# A minibinder against the edge of CcmA

The binder covers a surface near the C-terminal end of CcmA, a cell shape determination protein from an unclassified Rhodobacter. This surface consists of short strands and their adjoining loops, with leucines, valines and isoleucines set among polar residues.

The target sequence, possibly one domain of the protein: MINVDDSFTVLGTNVTFEANIKSKSGISIIGTLQGDVDATEISASAGSHVQGDIKALIAELHGSVTGNIHAGLVRVFPTAVIDGDIHCASLSVLPGSVLNGKIIIKGDPKEPAFA

The starting binder, 94 residues long: SPAAKTLLLFKRIKKFLMKKKERGEEINPNDIELLEELAEEAIEEFEEDEELGAALSMYSFEEIVTIIQMLAAALQGGFEDDDDDELVFTYRNQ

A model of the two together, with the target as the first chain:
Amino acid sequence: MINVDDSFTVLGTNVTFEANIKSKSGISIIGTLQGDVDATEISASAGSHVQGDIKALIAELHGSVTGNIHAGLVRVFPTAVIDGDIHCASLSVLPGSVLNGKIIIKGDPKEPAFA
Amino acid sequence: SPAAKTLLLFKRIKKFLMKKKERGEEINPNDIELLEELAEEAIEEFEEDEELGAALSMYSFEEIVTIIQMLAAALQGGFEDDDDDELVFTYRNQ
Repeated sequence: MINVDDSFTVLGTNVTFEANIKSKSGISIIGTLQGDVDATEISASAGSHVQGDIKALIAELHGSVTGNIHAGLVRVFPTAVIDGDIHCASLSVLPGSVLNGKIIIKGDPKEPAFA
Repeated sequence: SPAAKTLLLFKRIKKFLMKKKERGEEINPNDIELLEELAEEAIEEFEEDEELGAALSMYSFEEIVTIIQMLAAALQGGFEDDDDDELVFTYRNQ
């Protein structure tokens, strides 16, 4: 488990980065990640690959995701390929993207139990 | 809220498409010209309502066409429970 207060970037390499990553700020995924990510804002670049679940307030997806996405706002850009379920409050999908799975749109994201 | 507007818009587009299907109209999710026509029709119908008009303003025309495409495809096989506070559907494209 990688747990940081600041932004974290998964750089492009020809190998898979295997870690679960939590940030209080942002995660930028340029390369290939196998693991779950949890941040306030997650950005997956075109050509990136995420194998795992995404949890965020805002997810901006230009790359591929295999796994489930839970976010307040999900933005799916033309280069994105999403295989898995999307749970969101707001969804923006631009033409050209590929989505396969269930889409669950629910009013507000569930707040933490103690909040 | 944006979340409530998103849910409202998706549910109203779903209802709009269901009415057309019940009338025997073909809704081919791969027919882009048809989807664009449906988007124009939906926008004209929805913009008179203050809340739906506000929800529409959150999306570009291209995004509305994509929403119609997703829901038209889902109409062929995949809507689940129609609760007031959520919408669940399965979407698969090529």

The binder lays its only strand alongside target residues G101 to I105, pairing backbone with backbone, while helices 1 and 4 meet the neighbouring surface. Each trial applies one or more swaps to the incumbent, the best design so far. All structures and outcomes here come from a computer model, and real binding may differ.

## The strand's end and the helices

Trial 1. Binder R92, at the end of the strand, rests against target N100. What does R92N do?

Prediction: The design ranks far better and becomes the incumbent. The asparagine makes a hydrogen bond to the backbone of target G101. A short amide may suit this spot because it reaches the backbone without having to immobilize a long, flexible side chain.

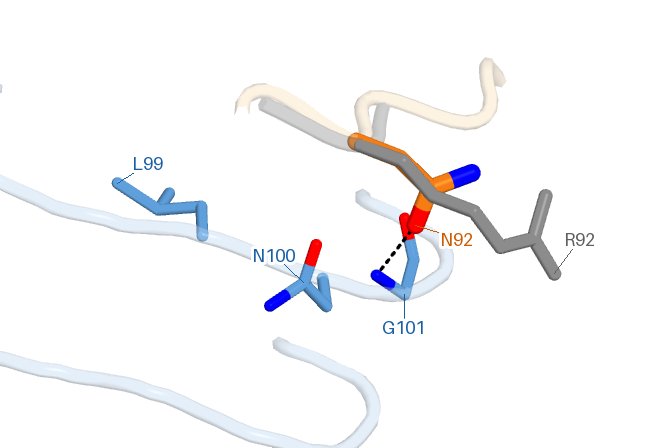
R92N beside target L99, N100 and G101, with the old side chain gray, the new one orange and target residues blue, as in all the close-ups. Dashes in these pictures mark polar contacts in a single prediction; the discussion ignores those that don't recur across predictions.

Trial 2. In helix 4, binder T66 lies against target V93. How does T66S, which removes a methyl group, fare?

Prediction: It scores far below the incumbent. The serine hydrogen bonds to the backbone of target V93 and touches P95, while binder N92 trades its bond to target G101 for contact with N100. The new bond apparently cannot replace threonine's nonpolar fit against the valine.

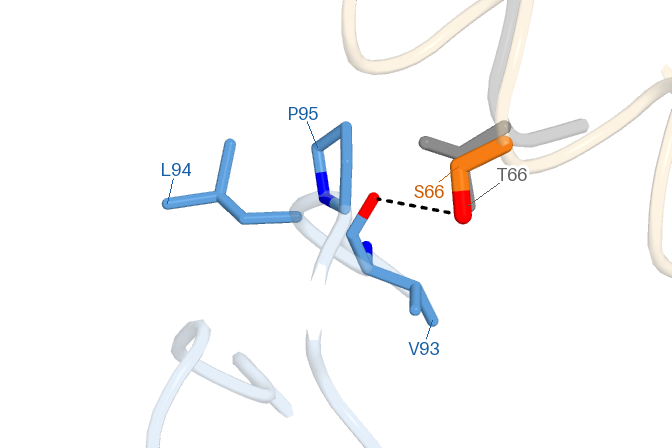
T66S with target V93, L94 and P95.

Trial 3. Binder E63, in helix 4, hydrogen bonds to target S92 and touches L94. Binder N93, just past the strand, bonds to the backbone of target S97 and L99 and touches V98. What follows from E63Y with N93K?

Prediction: The pair is strongly disfavored by the calculation, and the binder has no reliable placement. Both swaps put larger side chains at hydrogen-bonding positions, but their effects cannot be separated here.

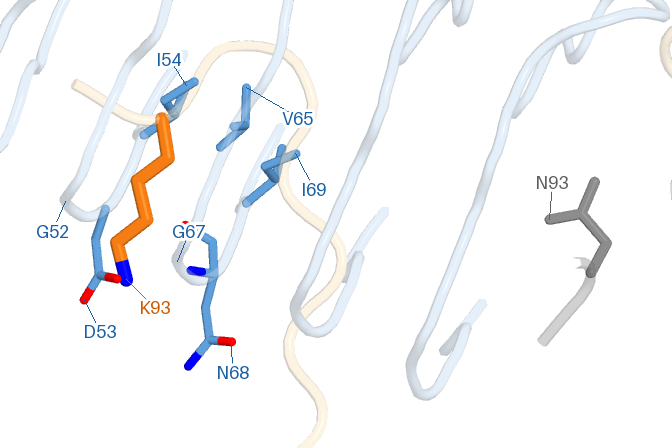
N93K, laid onto the earlier design's pose, with target residues including I54, V65, N68 and I69.

Trial 4. Binder F10, in helix 1, meets target I105, and binder E62, in helix 4, meets target L94 and P95. What happens with F10Y and E62Y together?

Prediction: Predicted affinity is much lower, and the docking is uncertain. A hydroxyl beside the isoleucine could be costly, as could a bulky ring beside the proline. Either or both may be responsible.

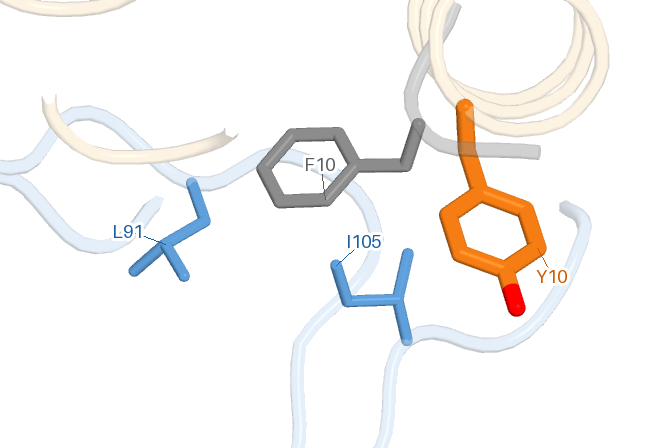
F10Y, laid onto the earlier design's pose, with target L91 and I105.

Trial 5. Binder T6, in helix 1, both touches target S90 and hydrogen bonds to it. Where does T6M rank?

Prediction: It ranks worse. Methionine keeps the contact but loses the hydrogen bond, probably the main cost. Binder A3 also loses touch with target A89, while binder Y59 gains contact with target S92.

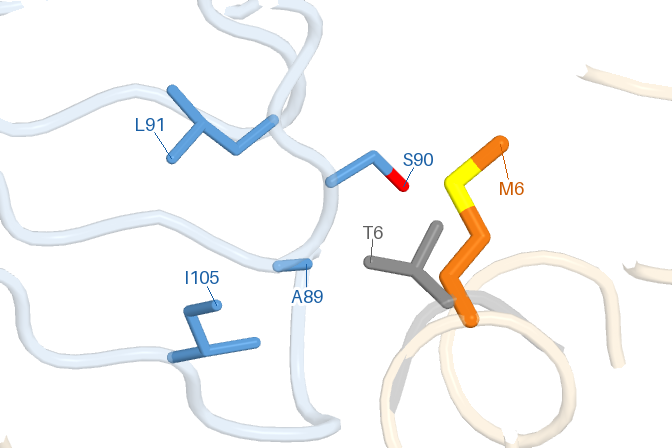
T6M with target A89, S90, L91 and I105.

## The strand and the loops

Trial 6. Binder D85, in the loop before the strand, makes a backbone-to-backbone hydrogen bond with target G107. What is the effect of D85N?

Prediction: The swap is expected to enhance affinity, and it joins R92N in the incumbent. The backbone bond is unchanged, so the contacts do not explain the gain. One possibility is that removing a charge from this very acidic loop eases repulsion near target D108.

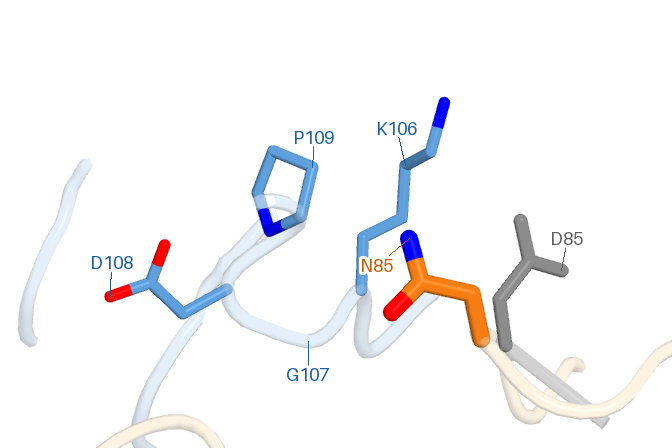
D85N with target K106, G107, D108 and P109.

Trial 7. On the strand, binder E86 lies against target K106, while binder Y91 covers target L99 and pairs its backbone with G101. How do E86L and Y91I fare together?

Prediction: The variant ranks far worse, with no dependable binding arrangement. It gives up both an acid beside a lysine and a broad ring over a leucine, and we cannot tell which matters more.

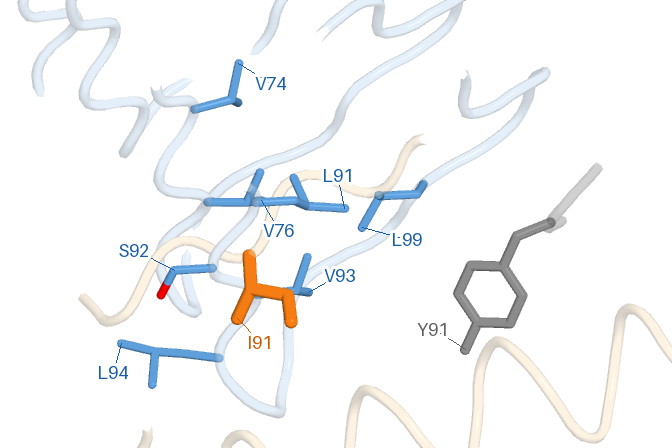
Y91I, laid onto the earlier design's pose, with target residues including L91, V93, L94 and L99.

Trial 8. The binder's C-terminal residue, Q94, only grazes target V98. What does Q94W bring?

Prediction: It scores far below the incumbent. Yet the tryptophan reaches target V81, D83, V98 and N100, and hydrogen bonds to N100. These contacts leave the drop unexplained, and they show that touching more of the target need not improve a design.

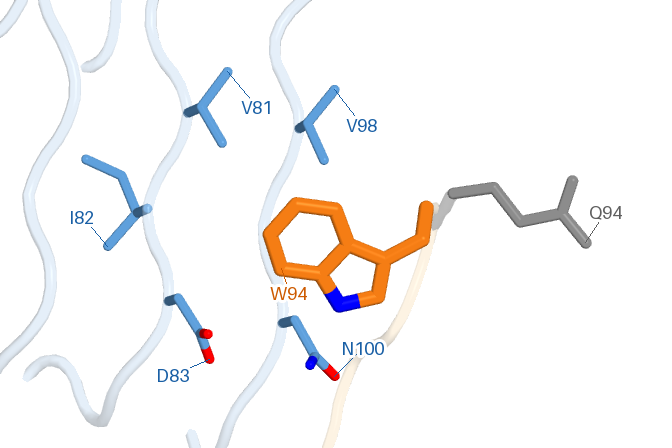
Q94W with target V81, I82, D83, V98 and N100.

Trial 9. Binder Y59, in a loop, hydrogen bonds to the backbone of target L91. What happens with Y59F, the same ring without its hydroxyl?

Prediction: Predicted affinity falls sharply. The phenylalanine hardly reaches L91. New hydrogen bonds from binder T66 and N85, and a salt bridge from binder E86 to target K106, do not compensate. The hydroxyl probably anchors this loop to the target backbone.

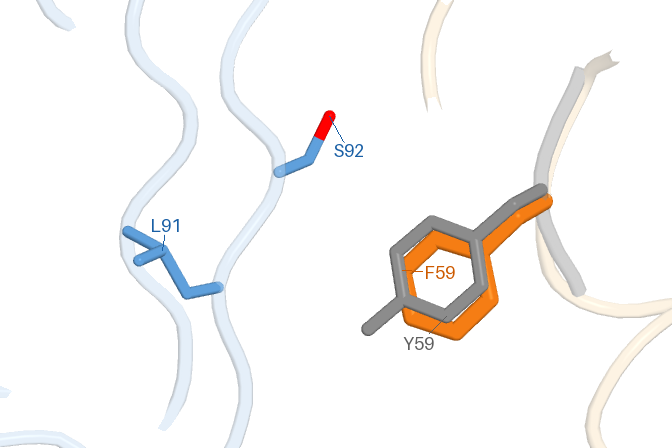
Y59F with target L91 and S92.

## Side chains along the helices and strand

Trial 10. Binder T6 still holds target S90 through close contact and a hydrogen bond. How does T6A compare?

Prediction: The calculation strongly disfavors it. Alanine makes no hydrogen bond and only brushes S90. Methionine, which kept the contact, cost less in its own trial, suggesting that threonine's bulk and hydroxyl both contribute.

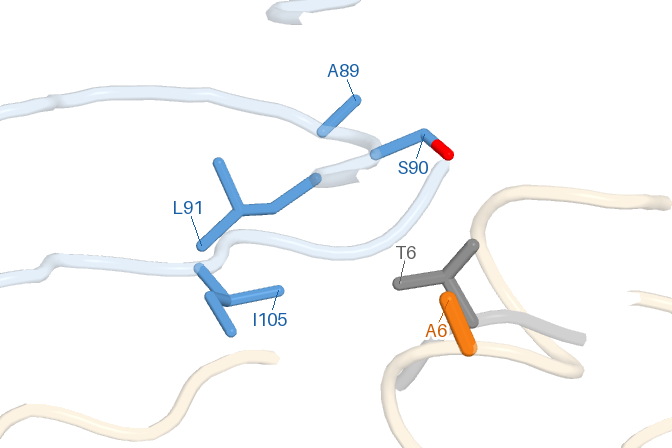
T6A with target A89, S90, L91 and I105.

Trial 11. Binder E63 bonds to target S92 and sits against L94. What does E63I do on its own?

Prediction: It ranks far worse, and the binder's position becomes uncertain. Isoleucine might suit a neighbouring leucine, but it cannot accept a hydrogen bond from serine. The position seems to need glutamate's reach and polar tip.

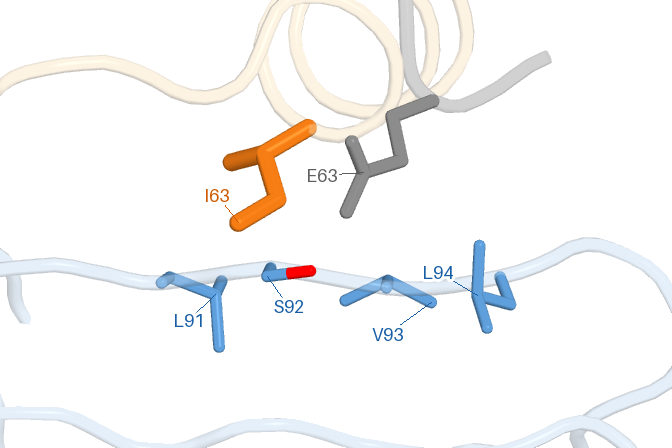
E63I, laid onto the earlier design's pose, with target L91, S92, V93 and L94.

Trial 12. In mid-strand, binder F89 pairs its backbone with target I103 and sets its ring against that side chain. What comes of F89V?

Prediction: The swap is expected to reduce affinity greatly. The backbone pairing survives, but the side-chain contact goes. Binder M70 shifts from target V93 to I103, binder E86 shifts from target K106 to I104, and binder E80 loses its salt bridge to target K102. Valine likely leaves a gap that its neighbours rearrange around.

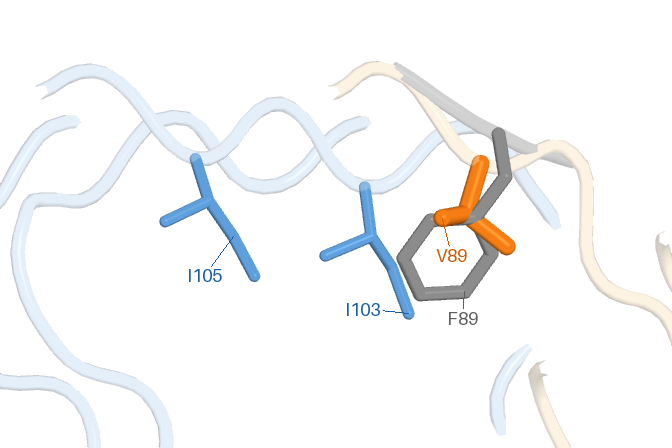
F89V with target I103 and I105.

Trial 13. Binder E51, in helix 3, has no consistent contact with the target, whereas binder N92 touches target N100 and bonds to the backbone of G101. How does E51Q with N92T rank?

Prediction: It falls far below the incumbent, and the modelled pose is unreliable. Threonine may not reach the backbone as asparagine does, but this trial cannot assign the loss to either swap.

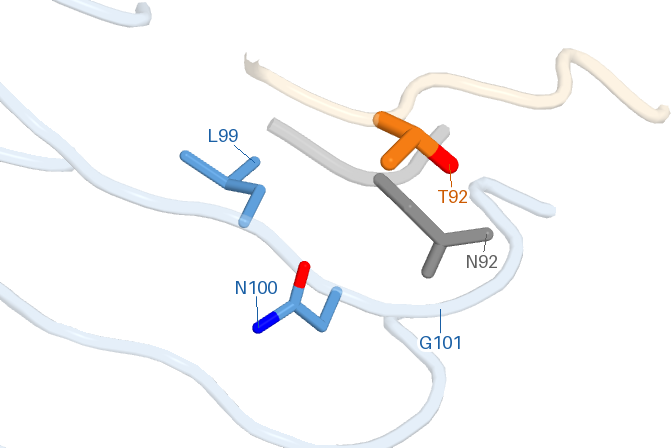
N92T with target L99, N100 and G101.

Trial 14. Binder L7, in helix 1, leans on target I105. What does L7K do there?

Prediction: Predicted affinity is far lower, and no convincing pose emerges. Lysine probably brings a charge into the nonpolar cluster that binder L7 and F10 form with target I105.

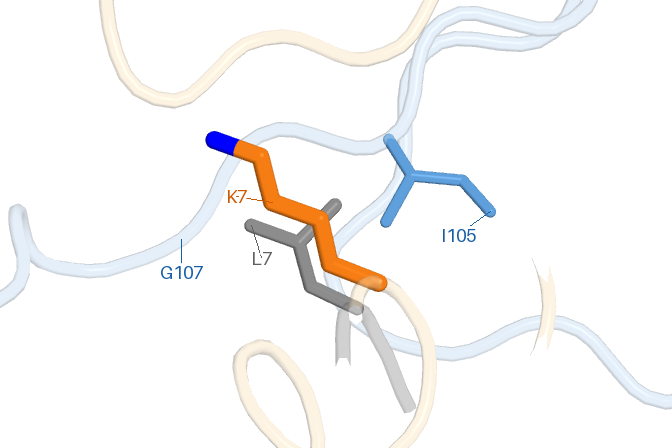
L7K with target I105 and G107.

## The tail, the strand and the periphery

Trial 15. Binder N93 touches target V98, bonds through its side chain to the backbone of S97 and L99, and also pairs its own backbone with L99. What is the result of N93G?

Prediction: The design ranks worse. Glycine keeps the backbone pairing and adds a bond to target N100, while binder Q94 picks up contacts with target G96 and V98. These may partly offset the missing amide, though glycine probably loosens the tail as well.

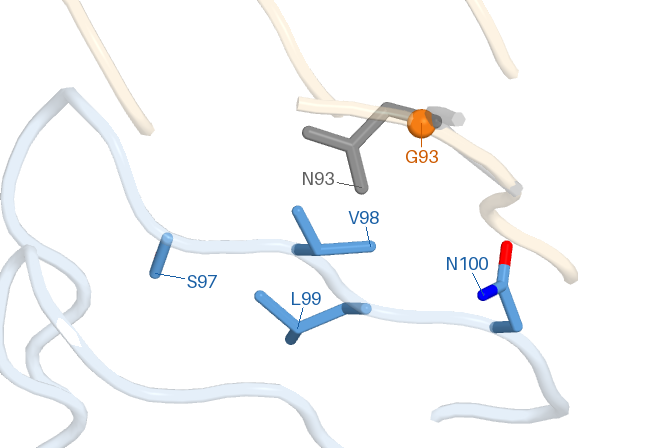
N93G with target S97, V98, L99 and N100.

Trial 16. Binder F89 meets target I103 with both ring and backbone. How does F89T fare?

Prediction: It is heavily disfavored, and the binder cannot be placed with any certainty. Threonine is about as small as valine and also polar. Both results point to a need for a large nonpolar side chain here.

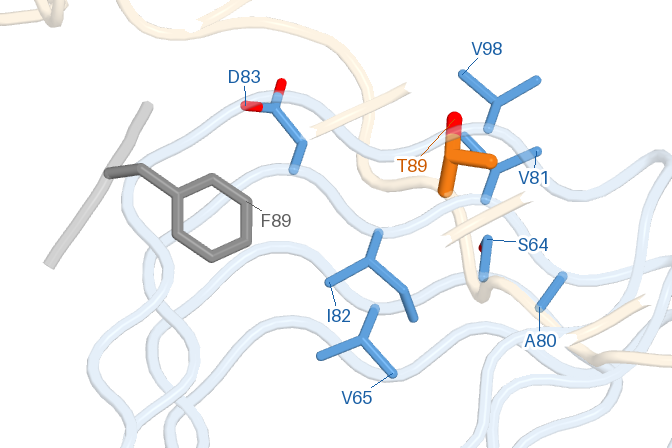
F89T, laid onto the earlier design's pose, with target residues including V65, V81, I82 and V98.

Trial 17. Binder E51 makes no lasting contact with the target. What does E51Q do alone?

Prediction: It scores far below the incumbent. The glutamine also stays clear of the target. Binder T6 and F10 lose their snug contacts with target S90 and I105, while binder Y59 and L87 gain contacts with target L91 and I105. An indirect effect on helix 1 is possible, but the cause is unclear. Since this swap is costly alone, the loss in trial 13 cannot be pinned on N92T.

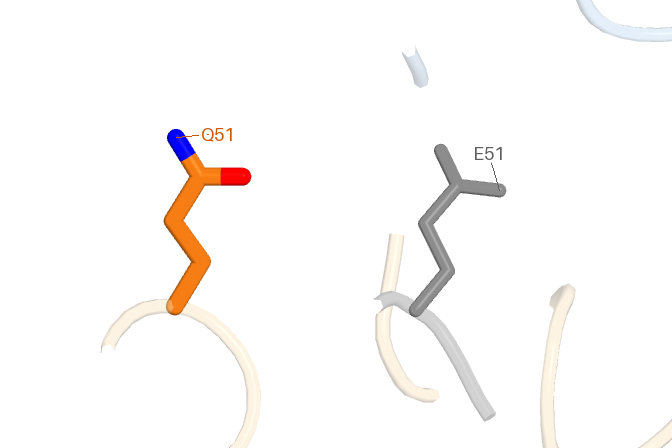
E51Q, with the old binder laid onto the new pose and no target residue close enough to be drawn.

Trial 18. Binder A4, in helix 1, only skims target D108, and binder E62 rests on target P95. What do A4S and E62D do together?

Prediction: The variant ranks better, and both swaps enter the incumbent. The serine hydrogen bonds to target D108, while the shorter aspartate keeps the contact with P95. The new bond is a plausible reason, but neither swap is tested alone.

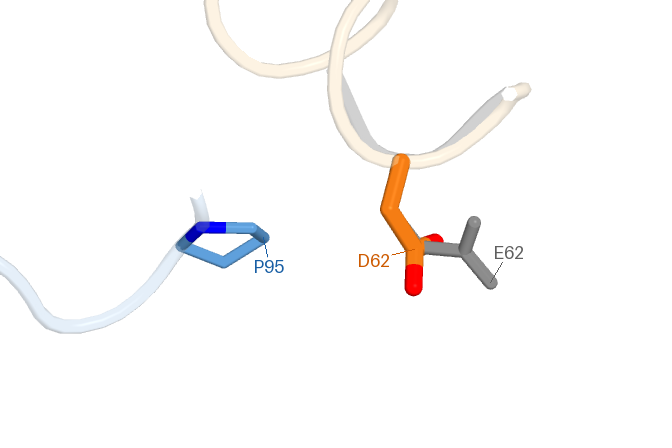
E62D with target P95.

## The whole interface

The best design overall carries A4S, E62D, D85N and R92N. It ranks far better than the starting binder, and its interface is predicted with confidence.

Its sequence: SPASKTLLLFKRIKKFLMKKKERGEEINPNDIELLEELAEEAIEEFEEDEELGAALSMYSFDEIVTIIQMLAAALQGGFEDDDDNELVFTYNNQ

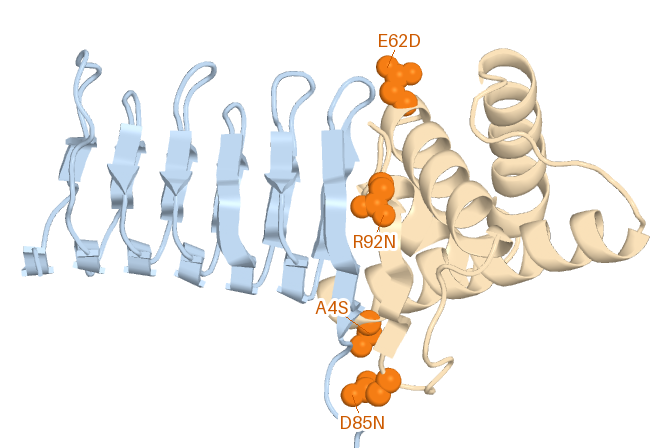
The final complex, with the target pale blue, the binder pale orange and the side chains that differ from the start as orange spheres.

What does this target want from a binder? The predictions favor a strand paired with target G101, I103 and I105, backed by nonpolar side chains. Binder position 89 calls for a large one such as phenylalanine against target I103, position 7 for leucine against target I105, and position 66 for threonine with its methyl group against target V93. Binder F10, E86 and Y91 also line the interface, though they are only tested in paired swaps.

Around this core, the predictions favor polar groups of the right length: binder T6 for target S90, binder Y59 for the backbone of target L91, and binder E63 for target S92. Asparagines suit binder positions 92 and 93, where they bond to the target backbone, and position 85, near target D108. Serine at binder position 4 and aspartate at 62 are favored as a pair.

The calculation disfavors shrinking the nonpolar contacts, putting lysine against target I105, removing those hydrogen-bonding groups and placing tryptophan at the binder's C terminus. It also disfavors glutamine in place of binder E51, so even a residue away from the interface may not be free to change.